Student: The target is a SWIM-type domain-containing protein from Macrococcus.

Target sequence: MNWRSYFKPIILERGKMYCEDDLVEVTYIDKTSINTIVYGTEDYEVEIENIDTDDMTMICDCPYALNDNYCKHIAASMMVFEELEGTVQKTNKKKQNKN

Starting minibinder: QRRRITASVPYGFSDEKVERILRRLRARGLEVLAVGAARDGDGTYYFLFLYPSGDRVSRLAMSYDPDETEDQLVELAARVIERALRRRKRRQ

The predicted pose of the binder on its target:
């Protein structure tokens, strides 16, 4: 599933800027979930669960997200998850493929 | 306060494994204060990592996954902590 399709392009660009500025602190991560604190003028908490499934949920306590929008904080957290899990997943797949 | 942080070691974990993970993270140059194992109210086991973040102690939780190797766990934890330490340098 392409998680980027949930977001407007401008929101994705803003999320990318947050990641490049290292404003995303990971507080929980597993194969399908990530929780973060995203720093800015105000700090917001993000919780993303069941990634890459039909049951995926994306929650942020910022005002934009509370109005049922997909915010830059969620986008930034997904980008961090992709970076972290993508690296581990690629290494794991290479080892299994060679066996 | 000088309490030893002790978590219950879940089935399949050992104090040796937790201590080894901490050593491996520190060998990479990371300021990791403690590594422990914990169980939440739903019975899910996970690792807890404590590390300094500015004038606070930050906490990372990662679920226990029997299909993941110790190398994979250490690498992911290290990446998370490295990002947090980089962020601290940038902010102050």
């Amino acid at each position: 599933m392409n998680w980027r399709s949930y977001f407007k392009p401008i929101i994705l660009e803003r999320g990318k800027m947050y990641c490049e500025d290292d404003l995303v602190e990971v507080t929980y991560i597993d194969k399908t979930s990530i929780n973060t604190i995203v720093y800015g003028t105000e700090d917001y908490e993000v919780e993303i669960e069941n990634i890459d499934t039909d049951d995926m949920t994306m929650i942020c306590d910022c005002p934009y997200a509370l109005n049922d929008n997909y915010c830059k904080h969620i986008a930034a957290s997904m980008m961090v998850f992709e970076e972290l899990e993508g690296t581990v997943q690629k290494t794991n797949k290479k080892k299994q493929n060679k066996n | 306060q000088r309490r030893r942080i002790t978590a219950s070691v879940p089935y399949g974990f050992s104090d040796e494994k937790v201590e080894r993970i901490l050593r491996r993270l520190r060998a990479r140059g990371l300021e990791v204060l403690a590594v422990g194992a914990a169980r939440d109210g739903d019975g899910t086991y996970y690792f807890l990592f404590l590390y300094p973040s500015g004038d606070r102690v930050s906490r990372l939780a990662m679920s226990y996954d029997p299909d993941e190797t110790e190398d994979q766990l250490v690498e992911l934890a290290a990446r998370v902590i490295e990002r947090a330490l980089r962020r601290r340098k940038r902010r102050q």

Tutor: Every structure and effect we discuss is a model's prediction, plausible but unconfirmed by measurement.

Student: The first step gives the binder aspartate in place of Glu68, methionine in place of Leu76, lysine in place of Arg87 and histidine in place of Arg90. What happens?

Tutor: This is predicted to impair binding, so the starting design remains our reference, the best so far. Lys87 keeps a salt bridge to the target's Glu25 but leaves Leu23 and Tyr39, while His90 gives up the bridge to Asp22. Met76 loses the target's Val88. Together these losses probably outweigh Asp68's new bridge to the target's Lys31.

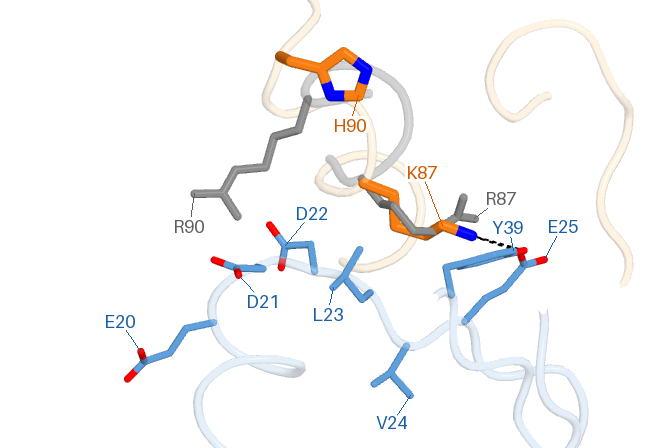
Lysine in place of Arg87 and histidine in place of Arg90 near target Asp22 and Glu25, with old side chains gray, new ones orange and target residues blue. Each close-up shows one of several predicted models, with close polar atoms joined by dashes; the text goes by what most predictions agree on, which may be fewer bonds.

Student: What about aspartate in place of Ser63 and lysine in place of Arg83?

Tutor: The pair underperforms badly in silico, leaving no reliable bound arrangement. Ser63 lies against the target's Asp30, which could repel an aspartate. Arg83 meets the target's Val80 and Glu83, and lysine may match its charge without matching its reach.

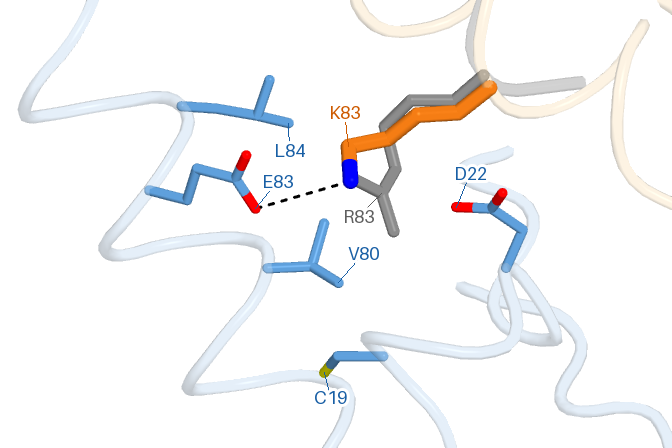
Lysine in place of Arg83, with target Val80 and Glu83.

Student: And phenylalanine in place of Ser63, glutamine in place of Glu68 and glutamine in place of Asp71?

Tutor: The reference outperforms this in silico. Phe63 adds a backbone hydrogen bond to the target's Ile29, but Gln68 leaves the target's Lys31, possibly for want of a negative charge. Position 71 makes no lasting contact either way.

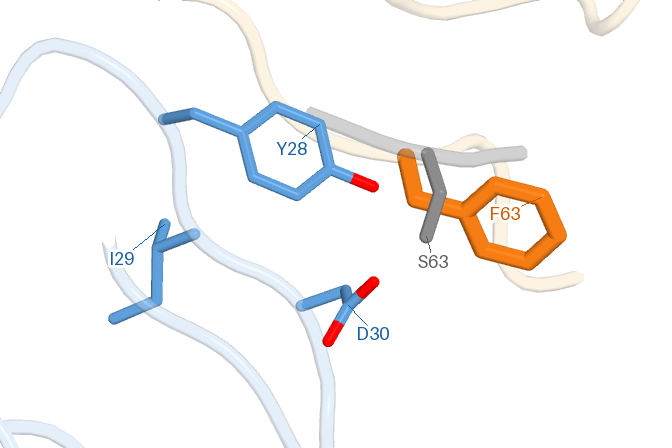
Phenylalanine in place of Ser63, with target Ile29 and Asp30.

Student: Next come proline in place of Tyr45, phenylalanine in place of Leu60 and phenylalanine in place of Ala61.

Tutor: These are predicted to improve binding, and all enter the reference. Positions 60 and 61 lie on the binder's third strand, which pairs with a target strand. Phe61 preserves the backbone hydrogen bonds to the target's Thr27 and Ile29 and lies against Tyr28, while position 60 trades Val26 for Thr27. The rings may cover that strand better, though Pro45, away from the target, could also contribute.

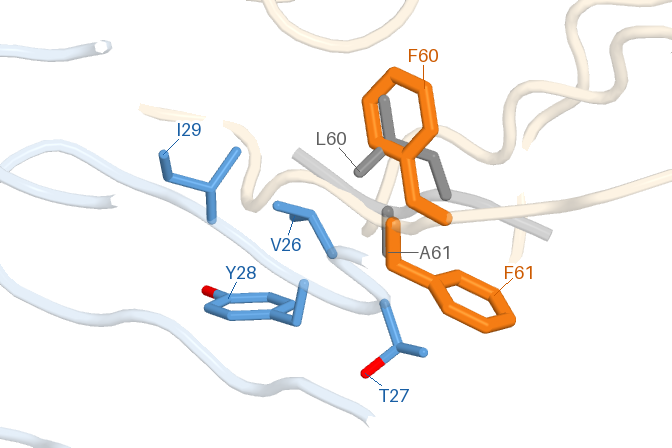
Phenylalanine in place of both Leu60 and Ala61, with target Val26 through Ile29.

Student: Suppose we put phenylalanine in place of Arg59, leucine in place of Phe61, glutamine in place of Leu76 and glutamine in place of Arg83?

Tutor: That is predicted to impair binding severely. The strand contacts persist, so I suspect the binder's second helix. Gln76 abandons the target's hydrophobic Ile29 and Leu84 for a hydrogen bond to Glu85, and neutral Gln83 reduces the salt bridge with the target's Glu83 to a hydrogen bond.

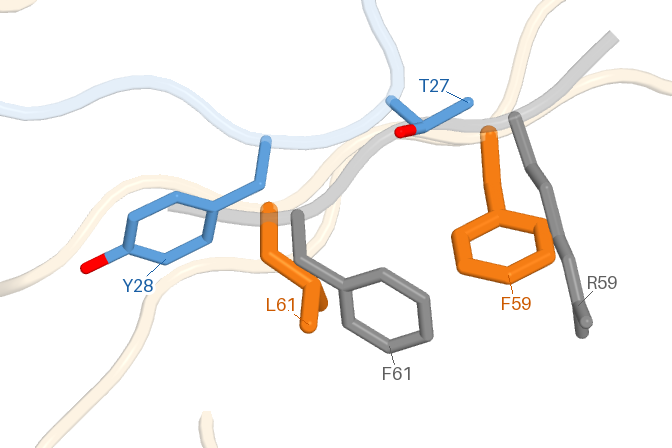
Leucine in place of Phe61 and phenylalanine in place of Arg59, with target Thr27 and Tyr28.

Student: How about valine in place of Phe60 and asparagine in place of Arg83?

Tutor: This underperforms by a wide margin in silico, with no dependable placement on the target. Both side chains shrink, and asparagine presumably cannot span the target's Val24 backbone, Val80 and Glu83 as arginine does.

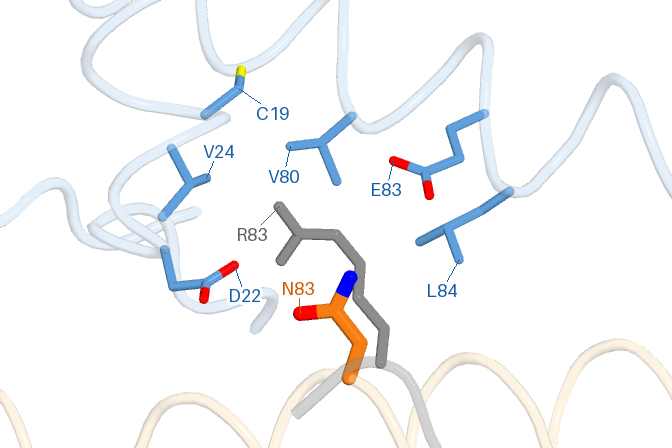
Asparagine in place of Arg83, with target Val24, Val80 and Glu83.

Student: What of glutamine in place of Arg56 and phenylalanine in place of Leu76?

Tutor: Binding is predicted to be greatly impaired. Phe76 adds the target's Val88 to Ile29 and Leu84, but the binder shifts and its Glu68 loses the target's Lys31. The ring may be too bulky here. Gln56 also drops a faint contact with the target's Tyr39.

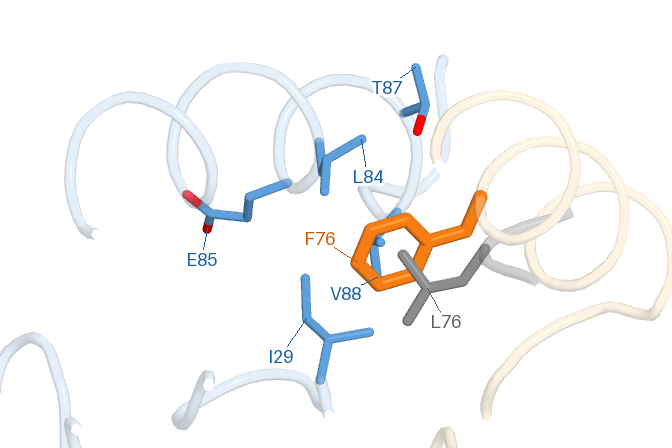
Phenylalanine in place of Leu76, with target Ile29, Leu84 and Val88.

Student: Now take methionine in place of Phe60, tyrosine in place of Phe61 and glutamine in place of Arg86.

Tutor: In silico, they underperform heavily. Tyr61 retains the strand pairing and Met60 adds the target's Val26. The clearest loss is Arg86's salt bridge to the target's Glu83, though its share is uncertain.

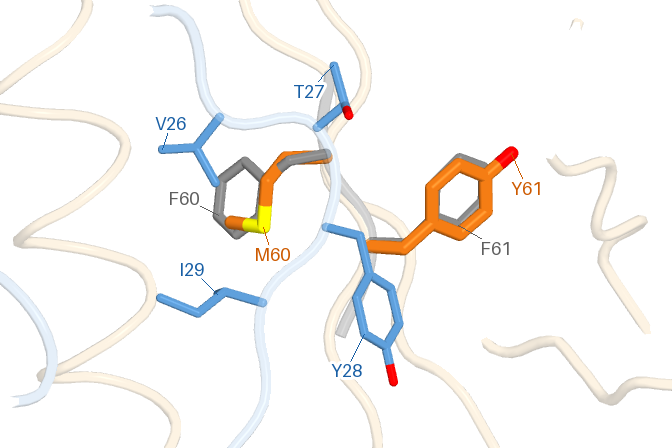
Methionine in place of Phe60 and tyrosine in place of Phe61, with target Val26 through Ile29.

Student: And arginine in place of Glu68 with isoleucine in place of Val80?

Tutor: Predicted binding is essentially unchanged, so the reference stands. Arg68 swaps the target's Lys31 for a salt bridge to Glu85, while the binder's Asp67 takes up Lys31. Ile80 meets the target's Val26 and Leu84, just as valine does.

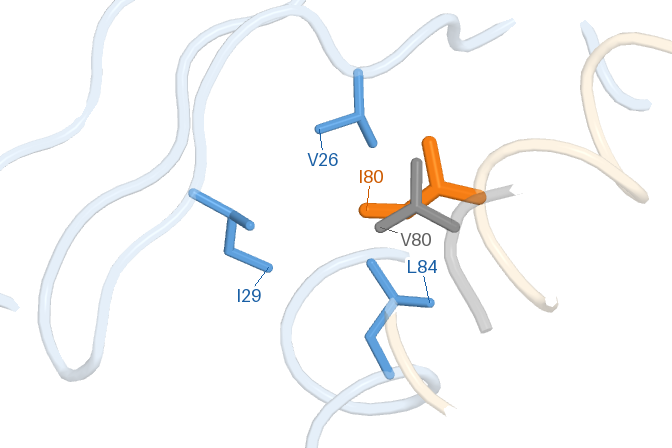
Isoleucine in place of Val80, with target Val26 and Leu84.

Student: What follows from tyrosine in place of Phe60 and glutamine in place of Met62?

Tutor: They are predicted to impair binding sharply, which the contacts hardly explain. Tyr60 reaches the target's Val26 as well as Thr27, and Gln62 still grazes Ile29. Perhaps polar groups are costly beside these hydrophobic residues.

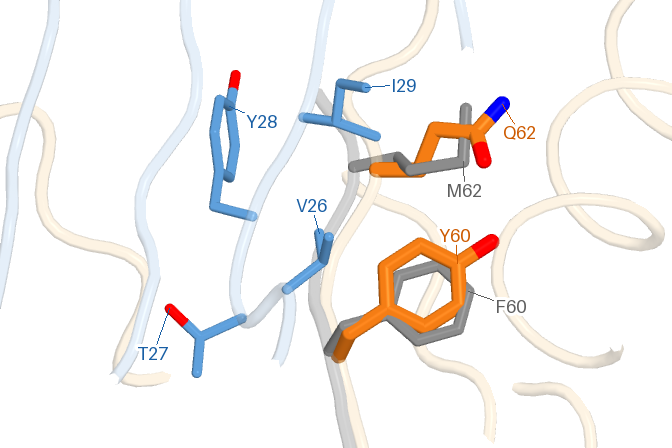
Tyrosine in place of Phe60 and glutamine in place of Met62, with target Val26 through Ile29.

Student: Consider asparagine in place of Tyr46, alanine in place of Phe61, glutamine in place of Glu75 and proline in place of Arg87.

Tutor: The set ties with the reference in silico and is not kept. Contact weakens between position 46 and the target's Tyr28, and between position 87 and its Asp22, but the binder's Arg88 finds Glu25 and Tyr39, perhaps compensating. Ala61 keeps the backbone bonds, so the pairing needs no ring.

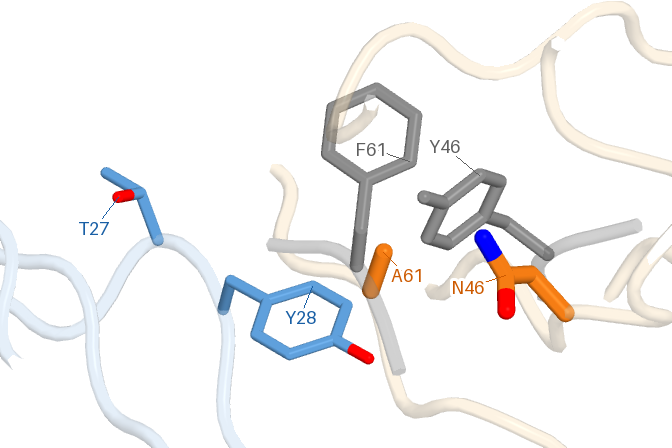
Alanine in place of Phe61 and asparagine in place of Tyr46, with target Thr27 and Tyr28.

Student: Then valine in place of Phe61, histidine in place of Ser63, methionine in place of Arg86 and asparagine in place of Arg87?

Tutor: This underperforms drastically in silico. His63 settles against the target's Tyr28 and Asp30, but the binder's Tyr46 loses Tyr28. Arg86's bridge to the target's Glu83 disappears again, suggesting that positive charge matters there.

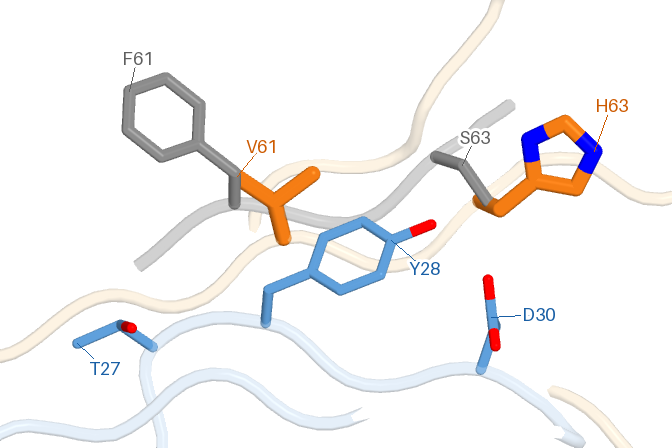
Valine in place of Phe61 and histidine in place of Ser63, with target Thr27, Tyr28 and Asp30.

Student: How do valine in place of Tyr46, methionine in place of Glu75 and phenylalanine in place of Arg79 fare?

Tutor: They are predicted to impair binding. Met75 and Phe79 add nonpolar contact along the target helix around Val88, but the hydrogen bond to its Thr87 goes, and Val46 only brushes its Tyr28. The added contact apparently does not repay those losses.

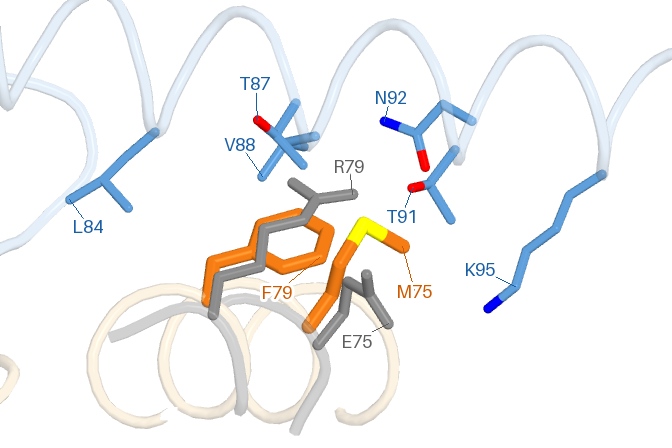
Methionine in place of Glu75 and phenylalanine in place of Arg79, with target Thr87, Val88 and Thr91.

Student: What about valine in place of Met62, asparagine in place of Arg83, histidine in place of Arg87 and methionine in place of Arg90?

Tutor: The reference far outperforms it in silico, and no trustworthy complex emerges. Losing Arg83's bridge to the target's Glu83 and Arg87's contact with Asp22 may unseat the helix from this acidic surface.

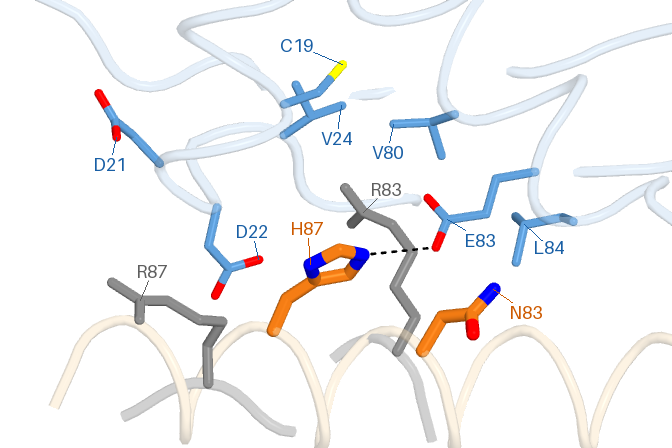
Asparagine in place of Arg83 and histidine in place of Arg87, with target Asp22 and Glu83.

Student: Next are phenylalanine in place of Arg3, histidine in place of Tyr46, arginine in place of Ser63 and alanine in place of Arg79.

Tutor: This set outperforms the reference in silico and succeeds it. Arg63 turns light contacts into a hydrogen bond with the target's Tyr28 and a salt bridge with Asp30. Phe3, in a loop, joins His46 against Tyr28, and the binder's Glu75 bridges to the target's Lys95. These gains plausibly outweigh the hydrogen bond to the target's Thr87 lost with Arg79.

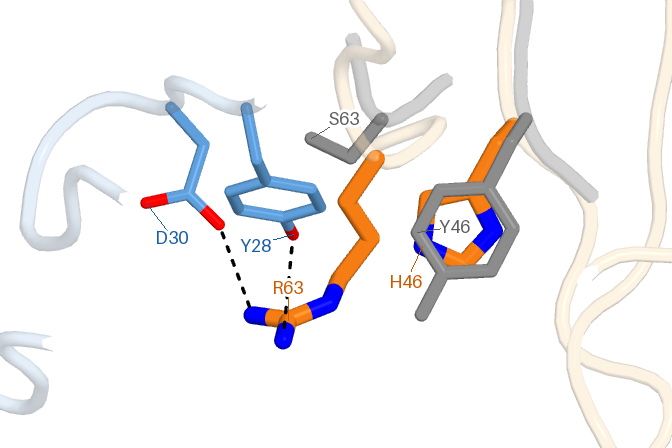
Arginine in place of Ser63 and histidine in place of Tyr46, with target Tyr28 and Asp30.

Student: And leucine in place of Glu68 with histidine in place of Glu75?

Tutor: They are predicted to leave binding much the same, and neither is retained. Contacts with the target's Lys31, Thr91 and Lys95 go, while the binder's His46 gains a hydrogen bond to Tyr28 and its Gln72 meets Val88. The glutamates seem dispensable here.

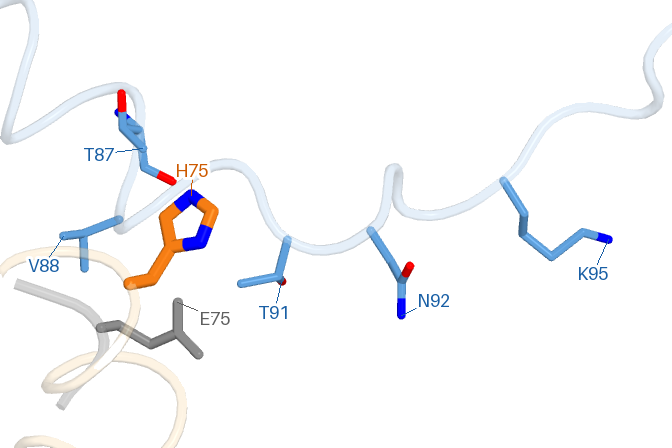
Histidine in place of Glu75, with target Thr87, Thr91 and Lys95.

Student: What do arginine in place of Glu68 and isoleucine in place of Val80 do on this reference?

Tutor: Here they are predicted to improve binding, and both join the reference. Arg68 again bridges to the target's Glu85, and Ile80 may fill the space by Val26 and Leu84 more snugly. The binder's His46 and Arg63 gain hydrogen bonds to the target's Tyr28 and Ile29 backbone, respectively. Since this pair was neutral before, its value seems to depend on the surrounding residues.

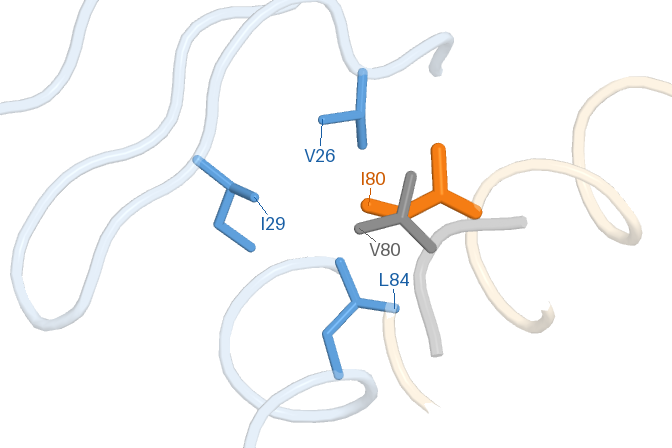
Isoleucine in place of Val80, with target Val26, Ile29 and Leu84.

Student: Suppose we use glutamate in place of Arg63, phenylalanine in place of Arg83 and phenylalanine in place of Arg90?

Tutor: That underperforms in silico. Glu63 brings a negative charge close to the target's Asp30. Phe83 rests against the target's Val80 and Leu84 but forfeits salt bridges to Asp22 and Glu83, and Phe90 also loses its bridge to Asp22. Nonpolar contact seems a poor substitute for charge pairing here.

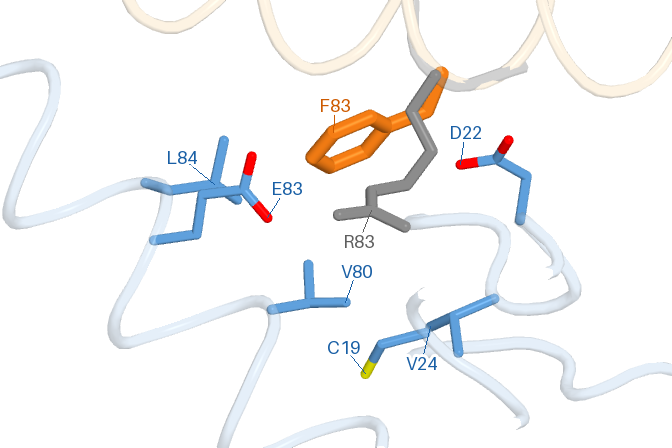
Phenylalanine in place of Arg83, with target Asp22, Val80, Glu83 and Leu84.

Student: And asparagine in place of Gln1 with leucine in place of Ser58?

Tutor: Predicted binding holds about level, leaving the reference in place. Position 1 stays clear of the target. Leu58 touches the target's Glu25 without serine's hydrogen bond, and the binder's Arg56 loses its bridge there, so those links may matter little.

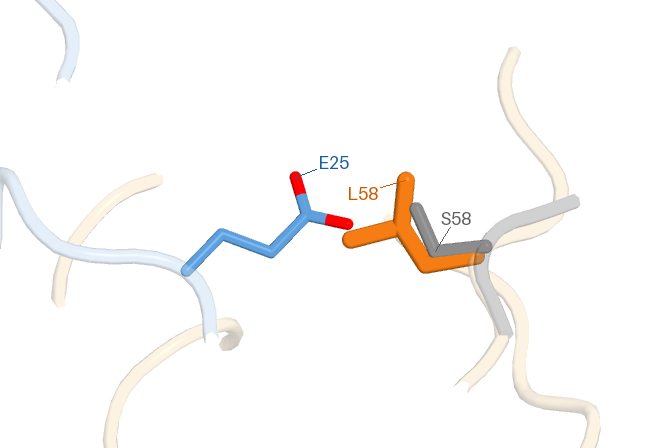
Leucine in place of Ser58, with target Glu25.

Student: Which design is best overall?

Tutor: The one that gains Arg68 and Ile80 on top of Phe3, Pro45, His46, Phe60, Phe61, Arg63 and Ala79. It far outperforms the start in silico, with a confidently modelled interface.

Final sequence: QRFRITASVPYGFSDEKVERILRRLRARGLEVLAVGAARDGDGTPHFLFLYPSGDRVSRFFMRYDPDRTEDQLVELAAAIIERALRRRKRRQ

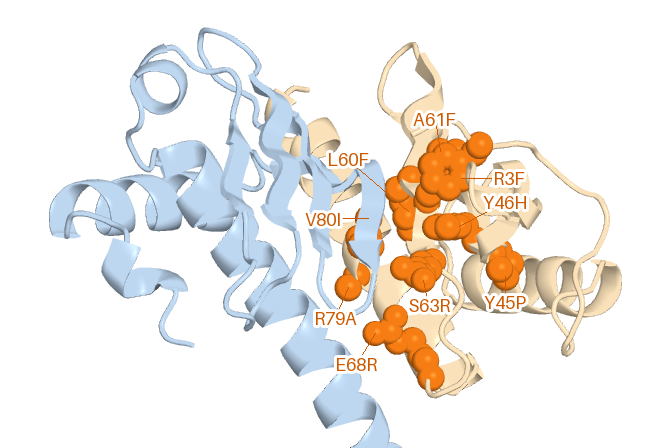
The whole final complex, with the target pale blue, the binder pale orange and side chains that differ from the start as orange spheres.

Student: So what does this target want from a binder?

Tutor: The predictions favor a strand that pairs, through binder positions 61 and 63, with the backbone of the target's Thr27 and Ile29. They favor phenylalanine at 60 against Thr27, and rings at 3, 46 and perhaps 61 around Tyr28. On the binder's helix, aliphatic Leu76 and Ile80 suit the target's hydrophobic Val26, Ile29, Leu84 and Val88. Arginines suit the acidic surroundings: binder 63 by Asp30, 68 by Glu85, and 83, 86 and 90 by Asp22 or Glu83.

Replacements come in groups, so individual credit is inferred. Still, every step that replaces Arg83, Arg86, Arg90, Leu76 or Phe60 underperforms in silico. The predictions argue against an acid at 63, polar or bulky side chains at 76, and trading the arginines at 83, 86 and 90 for neutral residues.